The target is a response regulator from Geminicoccus, or possibly one domain of it.

Target sequence: MTLGSAELVILLVEDDPIILLDTSMTLHRLGAGRVDAALTLAEAEAFVNRQRPTVAVMDIELRDGTSFPLADRLQREGTACVFTTGHGAELPIPPDLKDLPIIAKPYDPEQLLLVLKPYLDRKAS

Its site centered on a helix bearing nonpolar P17, I18, L20, L21 and M25 among polar D22, S24, H28 and R29, beside a strand running from R34 to A37 and neighboring loops. A 67-residue minibinder met this surface with its second and third helices and the loop between them.

Starting binder: MSIEERLLEKVKKYEDITEEIEEYVLELFQVFVEEGIFKAPLTEKDLDKMLDLFAKIAVEDVKNELQ

Predicted complex (target, then binder):
């Protein structure tokens, strides 16, 4: 049996291409669902403009800005959001986002799957 | 050299690589291209490292799938 279903749409926003590839391939192997990747906020925004992901996993700090505005938008649209961070992020997290899960990099993709698990249960209804 | 030729060059360094394995690796590669993984690599060094990593993982995965 595979984990998850093909109906889960995961948006990964990560500006380190090696981490992005490794995570995407591991989630694919675990059967977590469709993964769509973005190396920049601009690419992530373009994806969200075309469709709504089930879950978004986003670096807090990317080269072209922070992911806070995108996370705020996604929350309003009903998308589950998870932040990742490299280390001691010094940026204040907006109050509306402070309770979102934060996973420290380097993270194990299995750890990420555990965070995603409640959403797999919701989709199965 | 095309990105696909570069990938296959790396794949061929592994043991017991058949033409069937090469074909499945290329098919798998296209999935991740469509996911946007390879659209805008930051540097040539990063792209080469990504291809090394992809080859390693994909060969293992494809061999398991063919059994």
């Amino acid at each position: 049996m595979t984990l998850g279903s093909a109906e889960l749409v995961i948006l990964l926003v990560e500006d380190d291409p090696i981490i992005l590839l490794d995570t995407s391939m591991t989630l694919h192997r675990l059967g977590a669902g469709r993964v769509d990747a973005a190396l920049t906020l601009a690419e992530a925004e373009a994806f969200v403009n075309r469709q709504r992901p089930t879950v978004a996993v986003m670096d807090i700090e990317l080269r072209d800005g922070t992911s806070f505005p995108l996370a705020d938008r996604l929350q309003r649209e009903g998308t589950a959001c998870v932040f990742t961070t490299g280390h001691g992020a010094e940026l204040p997290i907006p109050p509306d986002l402070k309770d979102l899960p934060i996973i420290a990099k380097p993270y194990d993709p299995e750890q990420l799957l555990l965070v995603l698990k409640p959403y797999l249960d919701r989709k199965a209804s | 050299m095309s990105i696909e030729e570069r990938l296959l060059e790396k794949v061929k360094k592994y043991e017991d690589i058949t033409e069937e394995i090469e074909e499945y690796v290329l098919e798998l590669f296209q999935v991740f291209v469509e996911e946007g993984i390879f659209k805008a690599p930051l540097t040539e060094k990063d792209l080469d490292k990504m291809l090394d990593l992809f080859a390693k993982i994909a060969v293992e995965d494809v061999k398991n799938e063919l059994q």

All structures and outcomes here are computed, with no affinity measurements behind them. Each design was made from, and compared with, the best so far, called the working design.

Under F to Y at position 32, the binder's predicted affinity moved sharply downward. Its phenylalanine had rested against target S24, M25 and H28. The variant had no reliable pose, so the cause is uncertain, but the added hydroxyl may have lacked room or a partner.

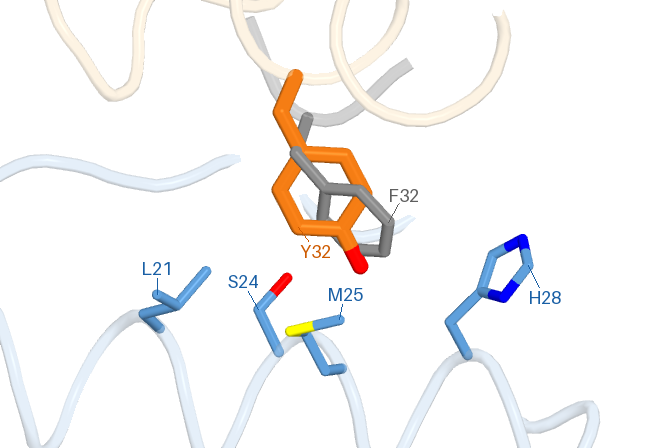
F to Y at position 32, overlaid on the earlier pose near target L21, S24, M25 and H28, with the old side chain gray, the new orange and target residues blue. The close-ups each come from a single predicted structure, whose polar contacts are dashed; the text follows the consensus of the predictions, so the two can differ.

With G to M at position 36, the binder was predicted to hold the target much less firmly. The loop glycine had only grazed target A37, and the variant could not be placed with confidence. Glycine allows backbone turns that other residues resist, which this loop may have needed.

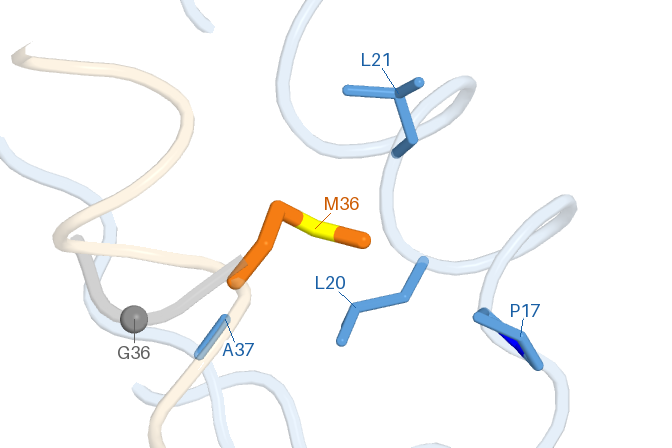
G to M at position 36, overlaid on the earlier pose near target L20, L21 and A37.

The binder was next modified through I to T at position 37 and L to D at position 53, and its computed affinity fell steeply. The isoleucine had contacted target L20, L21 and A37, and the leucine target L21 and D22. No dependable pose emerged. Both substitutions reduced nonpolar surface, and aspartate might repel target D22, but their effects could not be separated.

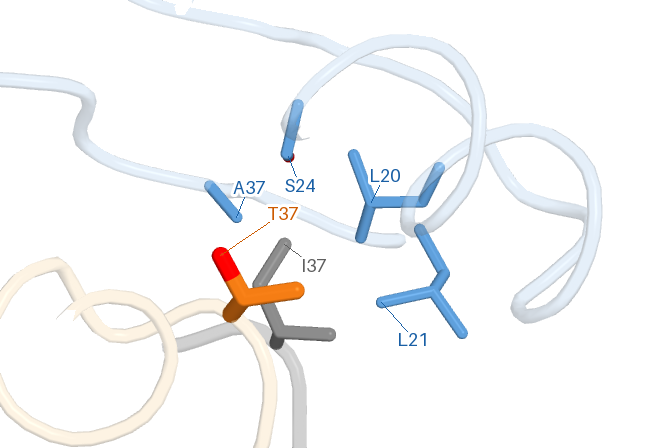
I to T at position 37, with target L20, L21, S24 and A37.

For E to N at position 35, predicted affinity went up. The binder gave up a hydrogen bond to target S24 and formed one to the backbone of target V35, keeping its backbone pairing with target A37. The shorter, neutral amide seemed better matched to the strand's edge. This became the working design.

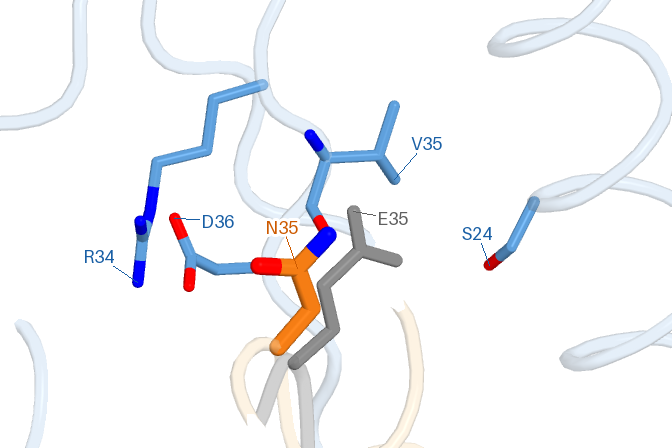
E to N at position 35, with target S24, R34, V35 and D36.

Within the binder, I to Y at position 37 and F to Y at position 54 together greatly decreased predicted affinity. Binder Y37 hydrogen-bonded to target S24 and the V35 backbone, but binder N35 lost its hold on V35, and binder Y54 touched target M25 without reaching L21. The new bonds apparently failed to repay those losses, though neither tyrosine was tested alone.

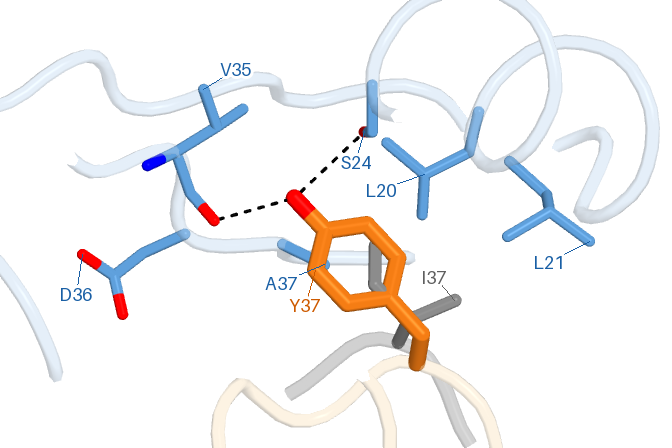
I to Y at position 37, with target L20, L21, S24, V35 and A37.

Substituting G to F at position 36 and I to Q at position 57 made the binder bind far worse in the prediction, with no trustworthy pose. The glycine had skimmed target A37, and the isoleucine had leaned on target M25. The earlier methionine suggests that losing glycine could have sufficed, leaving glutamine's effect unknown.

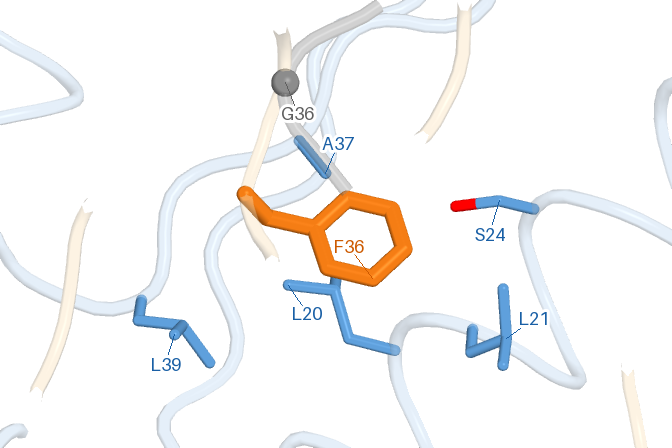
G to F at position 36, with target L20, L21, A37 and L39.

Under D to S at position 46 and D to Y at position 61, modelled affinity dropped a long way. Binder D46 had touched target P17, and binder D61 had formed a salt bridge with target R29. Both negative charges were removed at once, and without a credible pose neither could be singled out.

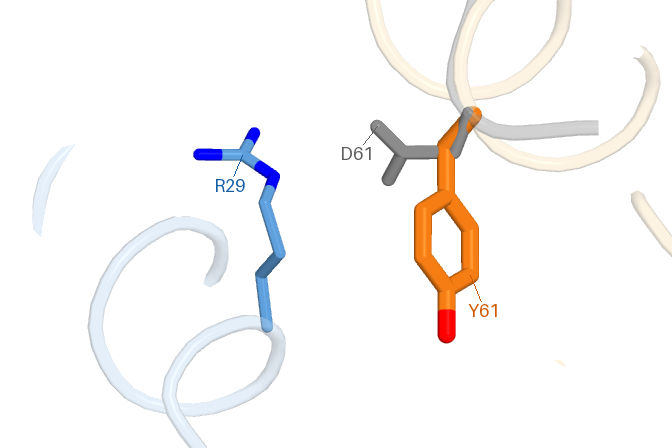
D to Y at position 61, overlaid on the earlier pose near target R29.

With D to E at position 46, the binder was expected to hold the target about as firmly. The longer acid still met target P17. Binder N35 gained a hydrogen bond to target R34, to no evident benefit, and the substitution was not kept.

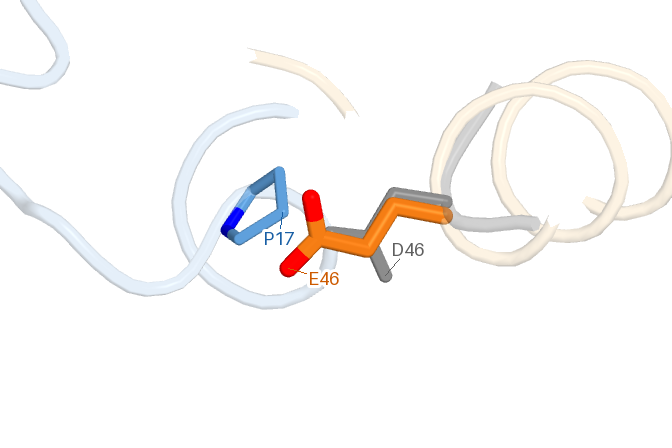
D to E at position 46, with target P17.

The binder was then modified through I to L at position 57, and its predicted affinity held roughly steady. Leucine, similar in size and equally nonpolar, maintained contact with target M25. The salt bridge from binder D61 to target R29 disappeared, suggesting it was not essential. The working design kept isoleucine.

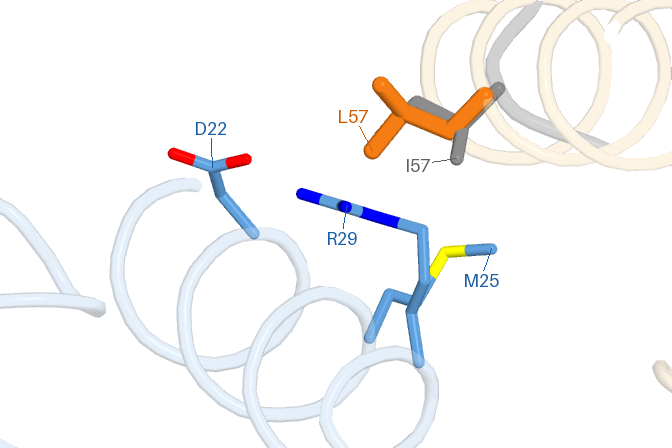
I to L at position 57, with target D22, M25 and R29.

For I to M at position 37 with D to E at position 46, computed affinity went up. The methionine reached target L20 in place of S24 while retaining L21 and A37, and the glutamate stayed against target P17. Binder N35 bonded to target R34 and touched D36. Since glutamate alone had changed little, the flexible methionine probably supplied the gain, although it was never tested alone. Both entered the working design.

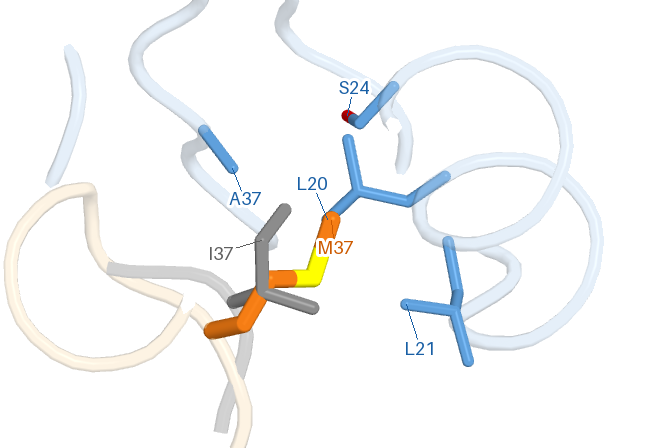
I to M at position 37, with target L20, L21, S24 and A37.

Within the binder loop, F to E at position 38 and L to D at position 42 decreased predicted affinity severely. The phenylalanine had covered target L21, and the leucine target P17 and L39. Neither acid found a lasting contact, and the binder adopted another pose, plausibly because charges suit this nonpolar surface poorly.

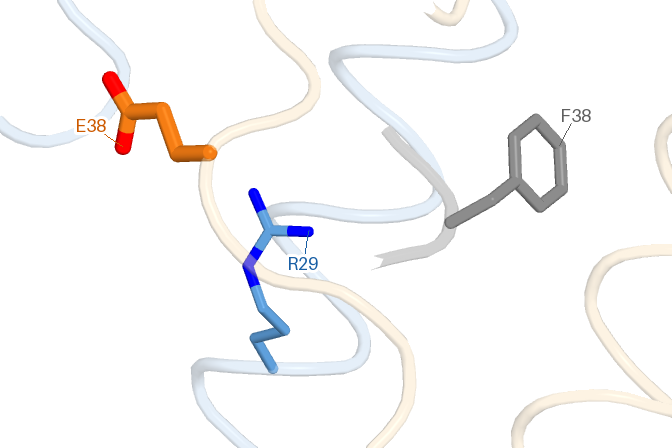
F to E at position 38, with the old binder overlaid on the new pose near target R29.

Substituting M to T at position 37 and F to A at position 54 made modelled binding much worse and left the pose unresolved. The methionine had contacted target L20, L21 and A37, and the phenylalanine target L21 and M25. Shrinking both presumably left this patch poorly covered.

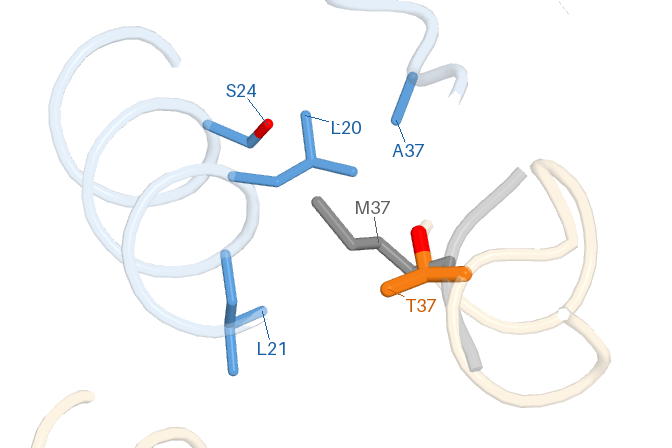
M to T at position 37, overlaid on the earlier pose near target L20, L21, S24 and A37.

Under A to G at position 40, predicted affinity moved upward. Alanine had merely brushed target E43, whereas the glycine backbone hydrogen-bonded to it, and the backbone of binder P41 bonded to target R63. Removing the methyl group probably let the loop settle closer. The working design took on this glycine.

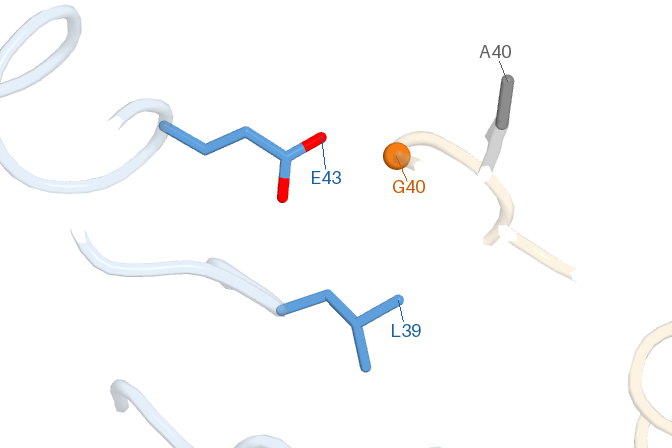
A to G at position 40, with target L39 and E43.

With E to R at position 46, the binder's computed hold on the target was far weaker. Arginine still touched target P17 and added a salt bridge to target D16. However, binder N35 lost target R34, and binder G40 lost its bond to target E43. Forming the new charge pair may have pulled the binder away from more useful contacts.

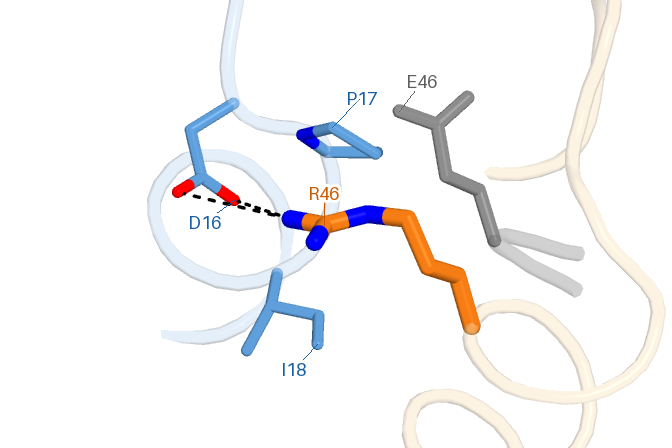
E to R at position 46, with target D16, P17 and I18.

The binder was modified through M to L at position 50, and its expected affinity fell sharply. Leucine retained target P17 and L21 and added I18, while binder M37 lost target A37 and binder L53 lost target D22. Branching may have altered the helix's seating, but these contacts hardly explain so large a drop.

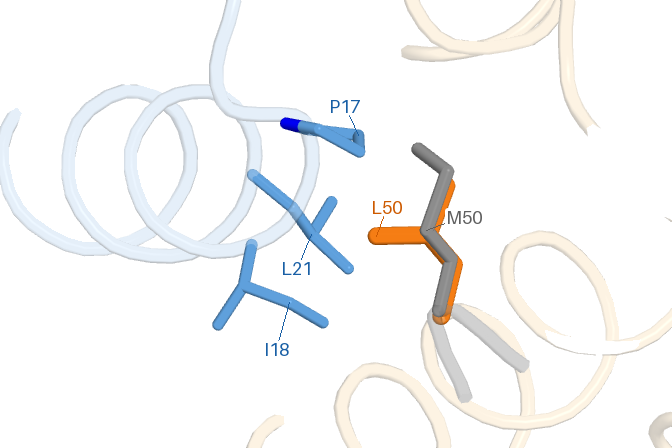
M to L at position 50, with target P17, I18 and L21.

For N to K at position 35, predicted affinity went far down. Backbone pairing with target A37 survived, but the hydrogen bonds to target R34 and the V35 backbone did not. Lysine likely could not reproduce the short amide's geometry, and its positive charge may have been unwelcome near target R34.

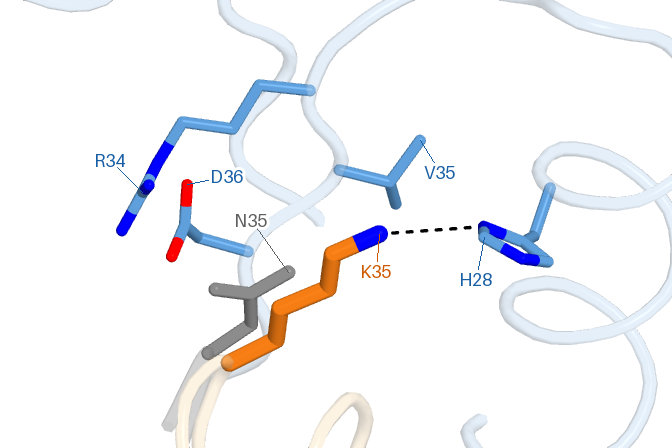
N to K at position 35, with target H28, R34, V35 and D36.

Within the binder, G to V at position 40 and E to M at position 46 decreased modelled affinity. Valine touched target L39 and E43, and methionine target P17 and I18, but the loop's backbone bonds to target E43 and R63 vanished. This fitted the idea that a side chain at 40 holds the loop away, though methionine may have contributed.

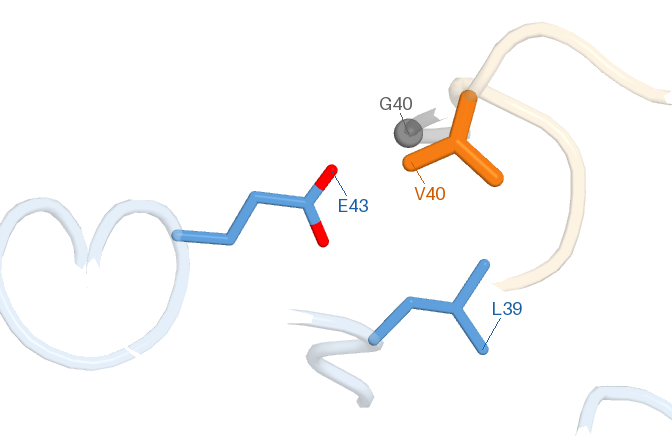
G to V at position 40, with target L39 and E43.

Substituting L to N at position 42 made predicted binding far worse. Leucine had nestled against target P17 and L39, which the polar asparagine scarcely reached, and the loop again lost its bonds to target E43 and R63. The leucine therefore appeared to anchor the loop.

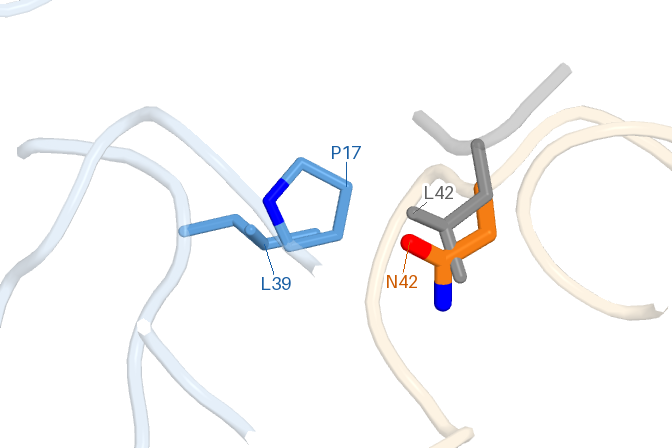
L to N at position 42, with target P17 and L39.

The best design overall carried E to N at position 35, I to M at position 37, A to G at position 40 and D to E at position 46. It was predicted to bind far better than the start, with a confidently modelled interface.

Final binder: MSIEERLLEKVKKYEDITEEIEEYVLELFQVFVENGMFKGPLTEKELDKMLDLFAKIAVEDVKNELQ

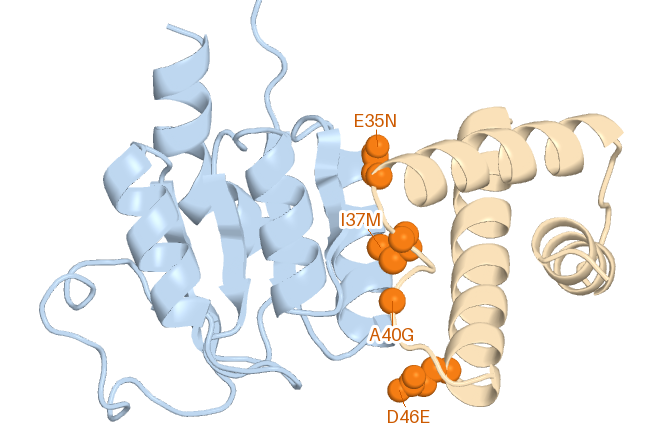
The final complex, with the target pale blue, the binder pale orange and side chains differing from the start as orange spheres.

For this target, the predictions favored nonpolar cover over its P17, L20, L21 and M25, supplied by binder F32, M37, F38, L42, M50, L53 and F54, with isoleucine or leucine at 57. Single substitutions supported F32, L42 and M50 most directly. At the edges, they favored asparagine at binder position 35 against the target's strand, glycine at 36 and 40, and an acid at 46, while the salt bridge from binder D61 seemed dispensable. They disfavored polar or charged replacements on the nonpolar face, bulk in place of the loop glycines, a positive charge at 35 or 46, and new contacts gained at the expense of the existing hydrogen bonds to the target's strand and to its E43 and R63.